Engineer: The target is filamentous hemagglutinin from Lysinibacillus. Its site mixes amides, hydroxyls and charges with nonpolar side chains, so an antibody Fv has to bury surface while making up for the hydrogen bonds to water that it displaces.

The target sequence is: MDELANSGVKYNPNDVVAVTKNADGKIVWLENGNSQAGFNHILNHADEFATKGINQSQLPEFITKAVSEGKIVGYQGKGTGRPIYEINFNGQTQRVAITTGSNGFIVGANPVSIK

The starting Fv is: VH: EVQLQESGPGLVQPSQSLSITCTVSGFSLNDVFVHWVRQSPGKGLEWLGVIDLEDTTNYNAAFISRLSISKDNSKSQVFFKMNSLQTNDTAIYFCVRINIDTGLLIYWGQGTLVTVSA VL: DVLMTQTPLSLPVSLGDQASISCRSSQTLLNKYGNTFLEWYLQKPGQSPKLLIYKVSNRASGVPDRFSGSGSGTDFTLKISRVEAADLGVYYCFQQYNNRFTFGGGTKLEIK

Predicted starting complex, target first:
């Protein structure tokens, strides 16, 4: 919260769910957001995350740890694609694809199966 | 200054395809979603589809079989293509930018009239 | 698919009247996390639509407090406490539920 407030980016302080820094030291954050972006949008995947052992209440921590501590192991989708992060969470190796906007806003996330 | 400008054919014959280009300025397509909306006298505003930051598309179910949205971020252009036009597809077509942090339809293009007539 | 039904289709008023416009959805717009993404737009003749209300009851920047939104579940209302000439045009509700997007059919606010 303090680092986000001092960063100069535009955000909604009442909507912030979690804040962290990525591997490059850049502030990234998750807001409740809207139907198209943020935590409300990520929750469309809640059942998918749950089948991998990541409960809805754990998602803010999981996503922020993935962005801050995870290793990028690939990209999902066309073009450059959505980075796929690999992290140990709850004693299991997990992969998650996460889109972050250029300002650090966490746009979306979806679980990725380990092949 | 944020601007969106649609460029379309004006007149299209039935059964043909419609192609509209939305050219944007004052912002990067990497940071926004772009929606397409049309307006006709019989139905008012109709939502048609959206393209996100990663070129993932979501279409109105009534149009999904004949609608394709794409973009070229380096050209600041979003492309709208709709096949198999009928006369009831006559409408003003808009491209609309949203900021991803709000999800709200705030920045509208001027719109381009497309008339489908034999 | 989520259908949005607006009533009335036309609402003739005198300047200074109160106006009330209804929007009903074919299913609840309350998502499982307690949010309802329901908006109201005004389109004046020859202009693009402009946002009035978001998340049911929040006025967009610059929107006068004579506009108010209310409702929940499937039933939503836009009220204008004192209609001015600048308020004339077509009003649309718009929903964003579970990655689906639907405009209502519109309500034309016009002079008697």
């Amino acid at each position: 919260m303090d680092e986000l407030a001092n960063s100069g980016v535009k955000y909604n302080p009442n909507d912030v769910v979690a804040v962290t820094k990525n591997a490059d030291g850049k502030i990234v954050w998750l807001e409740n957001g809207n139907s198209q972006a943020g935590f409300n949008h990520i929750l469309n995947h809640a059942d998918e995350f749950a089948t991998k052992g990541i409960n809805q209440s754990q998602l803010p921590e999981f996503i922020t740890k993935a962005v801050s501590e995870g290793k990028i192991v690939g990209y999902q989708g066309k073009g450059t694609g959505r980075p796929i992060y690999e992290i140990n969470f709850n004693g299991q190796t997990q992969r998650v694809a996460i889109t972050t906007g250029s300002n650090g806003f966490i746009v979306g996330a979806n679980p990725v199966s380990i092949k | 200054e944020v601007q969106l400008q649609e460029s379309g054919p004006g007149l299209v014959q039935p059964s043909q395809s419609l192609s509209i280009t939305c050219t944007v300025s004052g912002f990067s397509l990497n940071d926004v979603f772009v929606h397409w909306v049309r307006q006709s006298p019989g139905k008012g505003l109709e939502w048609l589809g959206v393209i996100d930051l990663e070129d993932t598309t979501n279409y109105n179910a009534a149009f999904i079989s004949r609608l394709s949205i794409s973009k070229d971020n380096s050209k600041s252009q979003v492309f709208f293509k709709m096949n198999s036009l009928q006369t009831n597809d006559t409408a003003i077509y808009f491209c609309v930018r949203i900021n991803i942090d709000t999800g709200l339809l705030i920045y509208w293009g001027q719109g381009t009239l497309v008339t489908v007539s034999a | 698919d989520v259908l949005m039904t607006q009533t009335p289709l036309s609402l003739p008023v005198s300047l200074g009247d109160q106006a009330s416009i209804s929007c009903r959805s074919s299913q609840t717009l309350l998502n499982k996390y307690g949010n309802t993404f329901l908006e109201w737009y005004l389109q004046k003749p020859g202009q693009s639509p402009k946002l009035l209300i978001y998340k049911v009851s929040n006025r967009a920047s610059g929107v006068p407090d004579r506009f108010s939104g209310s409702g929940s579940g499937t039933d939503f209302t836009l009220k204008i406490s004192r209609v001015e000439a600048a308020d004339l045009g077509v009003y649309y509700c718009f929903q964003q539920y579970n990655n689906r997007f639907t405009f209502g059919g519109g309500t034309k606010l016009e002079i008697k």

Analyst: All the structures and binding outcomes here are computed predictions rather than measurements. Numbering runs sequentially along each chain, and binder residues are marked heavy or light.

Engineer: The first round is heavy G103R with light K32R. The glycine backbone hydrogen-bonds to target Q36, while the lysine has no stable partner. Does the variant bind more tightly than the start?

Analyst: No, it is predicted to bind far less tightly, and the start stays. No reliable pose emerges. Arginine may crowd the glycine's space, though the two replacements are not separated here.

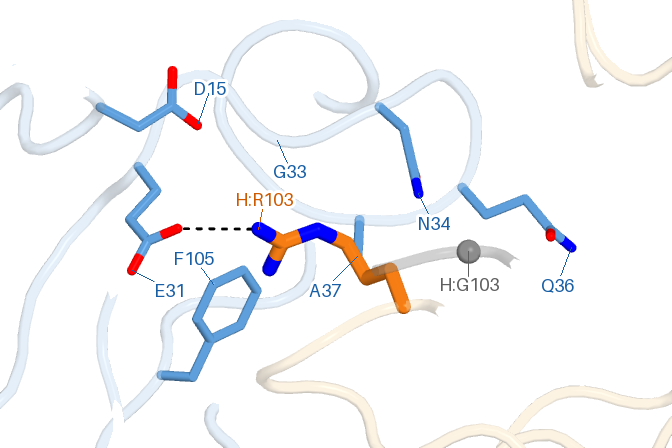
Heavy G103R, old side chain gray and new orange, with target residues including N34, Q36 and F105 in blue. Dashes in these pictures mark polar contacts in a single prediction; the text follows the consensus of the predictions, so the two can differ.

Engineer: Heavy I98 grazes target Q36, and light F37 rests against target N34, S35 and N40. Would you expect heavy I98T with light F37N to help engagement?

Analyst: No, it should hinder engagement severely, and is dropped. The model cannot place this variant with confidence; losing the ring's broad surface is a plausible cause.

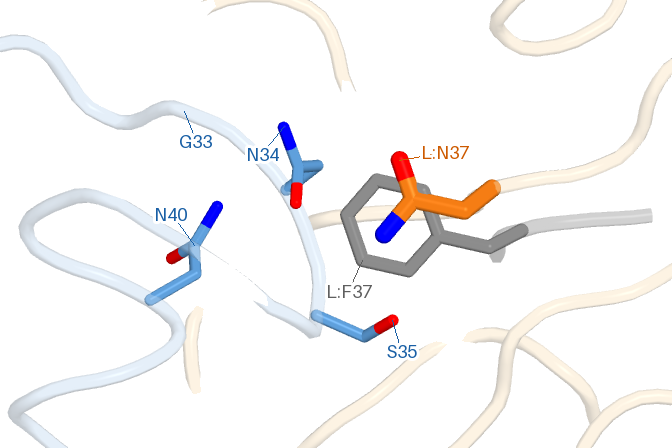
Light F37N beside target G33, N34, S35 and N40.

Engineer: Neither light K32 nor light N99 holds a steady contact. Is light K32R/N99D a gain, a loss or neutral?

Analyst: A predicted gain, and it becomes the best design so far. Light R32 forms a salt bridge with target D47, while light D99 brushes target S35, H41 and N44. Arginine's longer reach may explain it, although the aspartate could contribute.

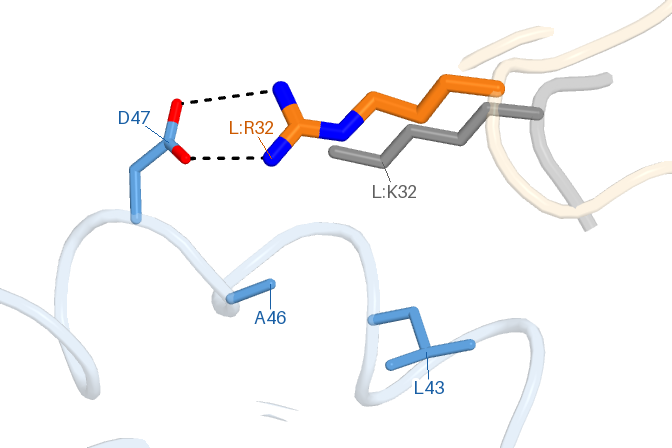
Light K32R with target L43, A46 and D47.

Engineer: Heavy D31 hydrogen-bonds to target S102, and heavy T102 just reaches target N34. What does heavy D31L/T102N do to binding?

Analyst: It greatly impairs predicted binding and is discarded. The geometry is uncertain, but leucine's side chain cannot accept the serine's hydrogen bond, which may be the cost.

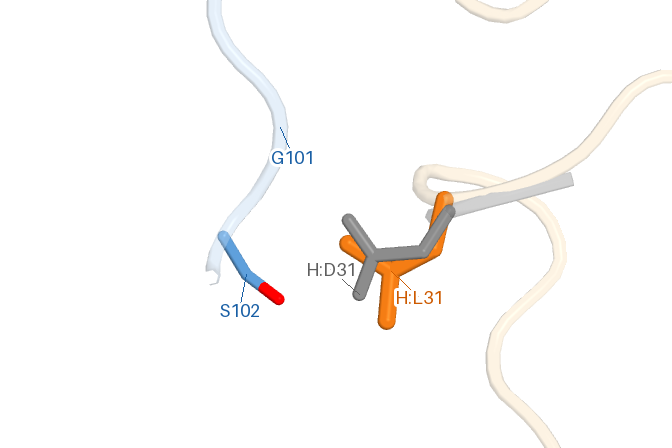
Heavy D31L, laid onto the earlier design's pose, with target G101 and S102.

Engineer: Heavy I100 lies against target F105 and V107, its backbone bonded to target N34. Light D99 has only those glancing contacts. Characterise heavy I100S with light D99S.

Analyst: Strongly unfavourable in the prediction, so neither is kept. There is no dependable structure, but serine would presumably leave that hydrophobic patch poorly covered.

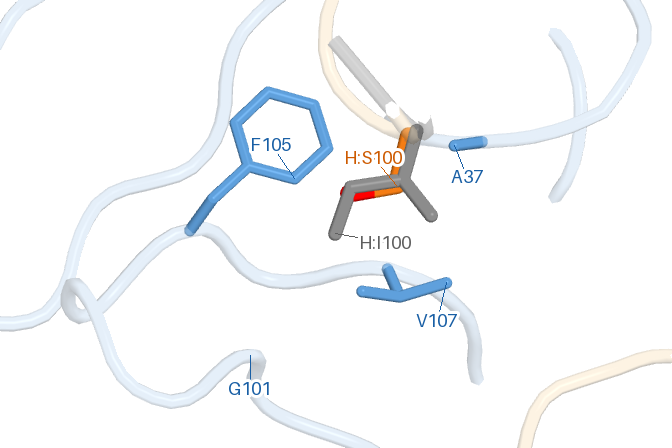
Heavy I100S near target A37, G101, F105 and V107.

Engineer: Heavy H35 hydrogen-bonds to target Q36, and heavy D55 skims target K78 and G79. Does heavy H35R/D55F bind more tightly than the best design so far?

Analyst: No, modelled binding is far weaker, and the pair is dropped. With the pose unresolved, I can only suggest that arginine is too long beside Q36, or that removing an acid near K78 hurts.

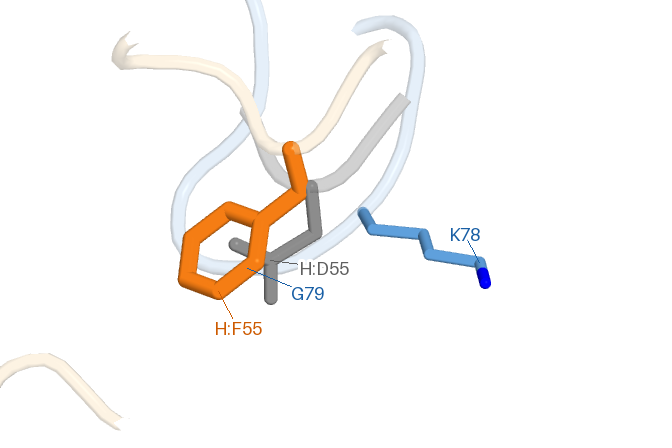
Heavy D55F beside target K78 and G79.

Engineer: Heavy F33 covers target Q36 and V107, and the heavy D101 backbone bonds to target N34. Should heavy F33H/D101S help?

Analyst: No, it is expected to hinder engagement and is left behind. Serine keeps the backbone bond. Histidine still contacts Q36 and bonds to its backbone, but leaves V107, so the polar gain may not repay the lost nonpolar contact.

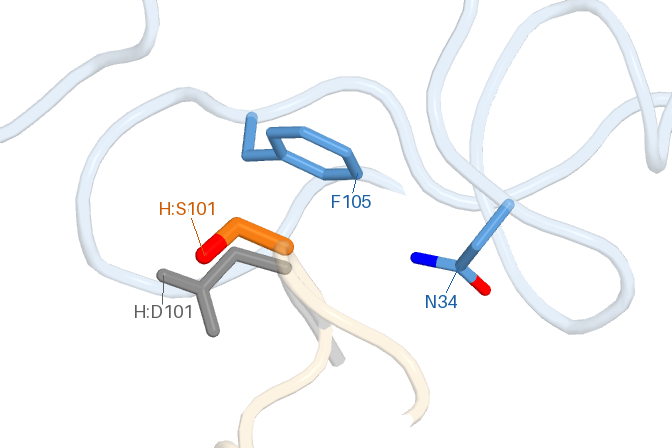
Heavy D101S with target N34 and F105.

Engineer: Light Y33 leans on target L43, and light F101 on target Q36. How would you label light Y33F/F101L?

Analyst: A large predicted loss, so it is not kept. Light F33 meets target N32, F39, N40 and L43, but light L101 hardly reaches Q36, which also loses its hydrogen bonds to heavy H35 and G103. The light F101 ring may help hold that arrangement together.

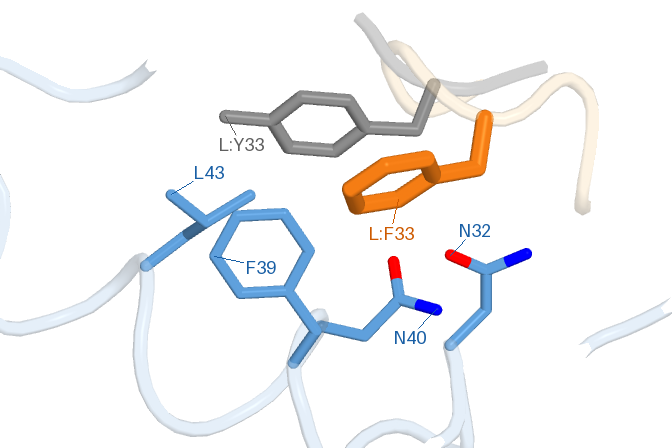
Light Y33F, with the old binder laid onto the new pose, near target N32, F39, N40 and L43.

Engineer: Heavy H35 and light N35 hydrogen-bond to target Q36 and N40 respectively. Explain what heavy H35Y with light N35S does.

Analyst: It impairs computed binding and is set aside. Tyrosine still bonds to Q36 and presses against it, but the shorter serine loses the N40 bond. That is a likely cost, though tyrosine's bulk could matter too.

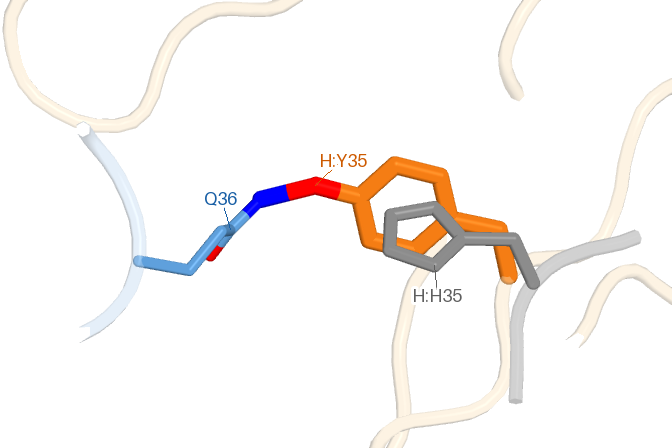
Heavy H35Y beside target Q36.

Engineer: Heavy I98 only brushes target Q36, and light Y33 sits against target L43. What is the effect of heavy I98Q with light Y33Q?

Analyst: Unfavourable: predicted binding suffers, and neither stays. Light Q33 bonds to target N32 and N40, and heavy Q98 presses on Q36. However, heavy H35 and G103 lose their Q36 bonds, and heavy D101 its bond to target N34. The new amides seem to disrupt more than they add.

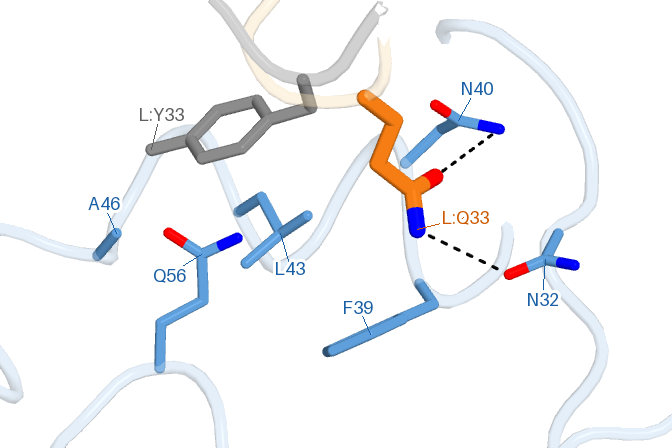
Light Y33Q among target residues including N32, N40 and L43.

Engineer: Light R32 pairs with target D47, and light F37 covers target N34, S35 and N40. Does light R32K/F37N bind more tightly?

Analyst: No, far less tightly by prediction, so it is dropped. Lysine loses the salt bridge, and asparagine merely grazes S35. A new bridge from heavy D52 to target R82 apparently cannot compensate.

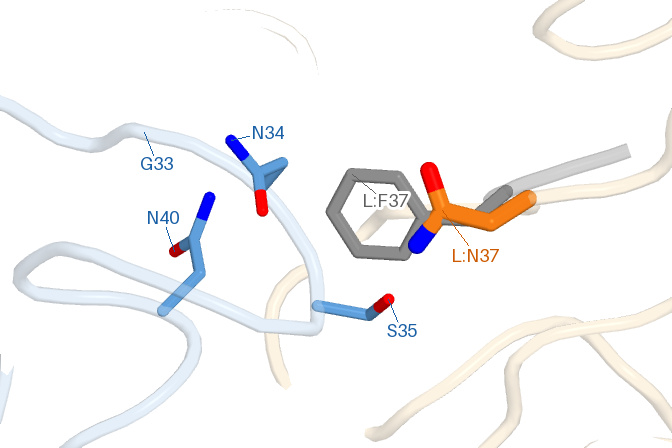
Light F37N with target G33, N34, S35 and N40.

Engineer: Heavy E54 lies along target G81, R82 and T99, hydrogen-bonding to T99, and light F101 contacts target Q36. Would heavy E54D with light F101L help?

Analyst: No, it should hinder engagement, and the best design so far stands. Aspartate keeps the T99 bond and forms a salt bridge with R82, while leucine again scarcely meets Q36. That makes the missing ring the likelier cause.

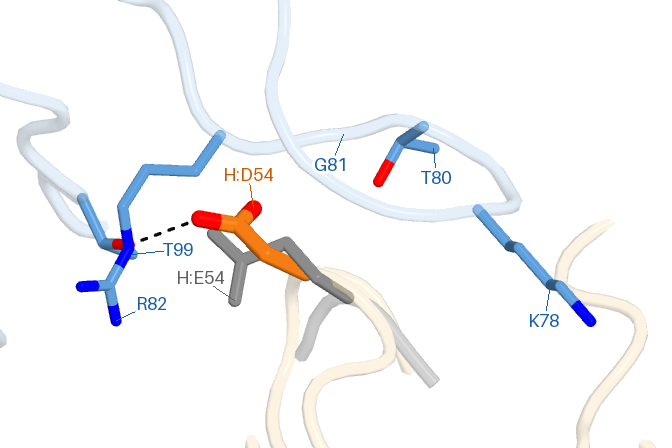
Heavy E54D near target residues including G81, R82 and T99.

Engineer: Heavy D101 bonds to target N34 through its backbone, and light Y33 contacts target L43. Is heavy D101M with light Y33L a gain, a loss or neutral?

Analyst: A large predicted gain, and both are carried forward. Methionine keeps the backbone bond and settles against target W29 and F105. Leucine fits against target N32, F39, N40 and L43. Both plausibly bury more nonpolar surface, though their shares cannot be separated.

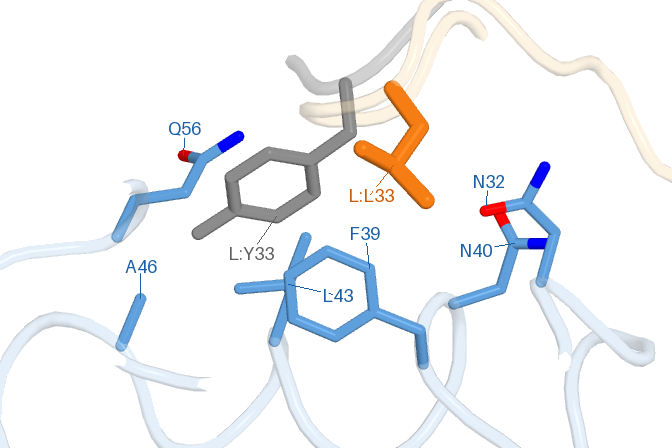
Light Y33L among target residues including N32, F39, N40 and L43.

Engineer: Heavy E54 now has a salt bridge to target R82 as well as its T99 bond. Heavy T56 has no steady partner, and heavy I98 grazes target Q36. Characterise heavy E54Q/T56D/I98V.

Analyst: Favourable: modelled binding improves, making this the best design so far. Heavy Q54 only rests against R82, but heavy D56 and D52 both form salt bridges with it. Valine still just brushes Q36. Better placement of negative charge may be the reason, although no replacement is isolated.

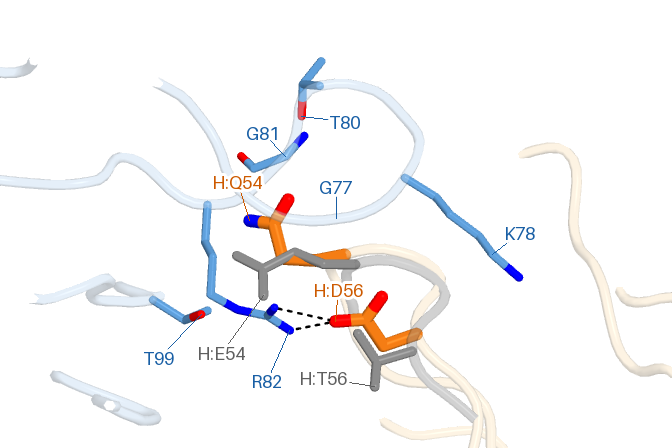
Heavy E54Q/T56D with target residues including K78, R82 and T99.

Engineer: Heavy D55 contacts target K78, heavy I106 contacts target S7, and light A60 skims target G8. Does heavy D55Y/I106T with light A60H bind more tightly?

Analyst: No, about as tightly in the prediction, so it is not adopted. Tyrosine keeps the K78 contact, while the other two have no steady partner. Heavy R97 and N99 also let go of target E3, suggesting that these contacts count for little or that their loss is offset.

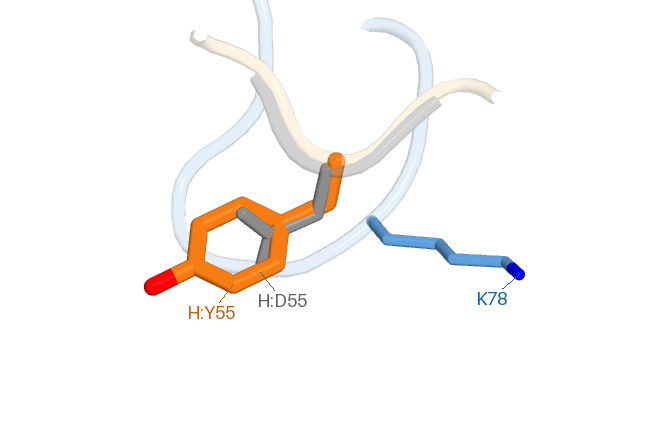
Heavy D55Y beside target K78.

Engineer: The heavy G103 backbone bonds to target Q36, and heavy I106 rests on target S7. What does heavy G103P/I106E do?

Analyst: It impairs predicted binding and is not kept. Proline touches target N34 and Q36 but loses the hydrogen bond, perhaps because it lacks a backbone NH and restricts the loop. The target S7 and E3 contacts also vanish, but the previous round tolerates that, so I suspect the proline or the added charge.

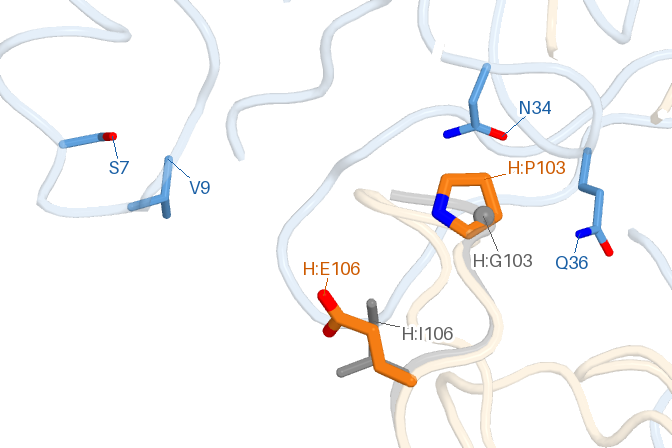
Heavy G103P/I106E with target S7, V9, N34 and Q36.

Engineer: Which design is best overall?

Analyst: The one carrying heavy E54Q/T56D/I98V/D101M and light K32R/Y33L/N99D. It is predicted to bind far better than the start, with a confidently modelled interface.

Its sequence is: VH: EVQLQESGPGLVQPSQSLSITCTVSGFSLNDVFVHWVRQSPGKGLEWLGVIDLQDDTNYNAAFISRLSISKDNSKSQVFFKMNSLQTNDTAIYFCVRVNIMTGLLIYWGQGTLVTVSA VL: DVLMTQTPLSLPVSLGDQASISCRSSQTLLNRLGNTFLEWYLQKPGQSPKLLIYKVSNRASGVPDRFSGSGSGTDFTLKISRVEAADLGVYYCFQQYNDRFTFGGGTKLEIK

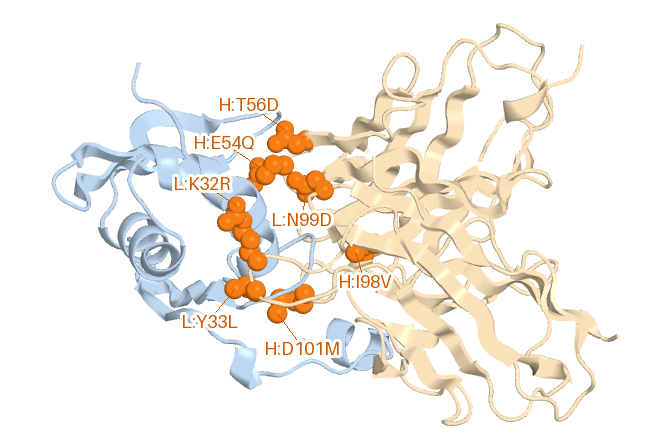
The whole final complex, target pale blue and binder pale orange, with side chains that differ from the start as orange spheres.

Engineer: What does this target want from a binder?

Analyst: The replacements all come in groups, so preferences at single positions are inferences. The predictions favour a preserved polar centre: heavy H35, the heavy G103 backbone and light Q96 bonding to target Q36, and light N35 to target N40. Aromatic rings at heavy F33, light F37 and light F101 surround it.

Beside that centre, they favour hydrophobic side chains: heavy I100 on target F105, heavy M101 on target L4, W29 and F105, and light L33 on target F39 and L43. Farther out, they favour matched polar partners: light R32 for target D47, heavy D52 and D56 for target R82, and heavy D31 for target S102.

They disfavour shrinking those rings, replacing heavy G103, putting larger residues at heavy H35, or buying new contacts at the expense of the hydrogen bonds around target Q36.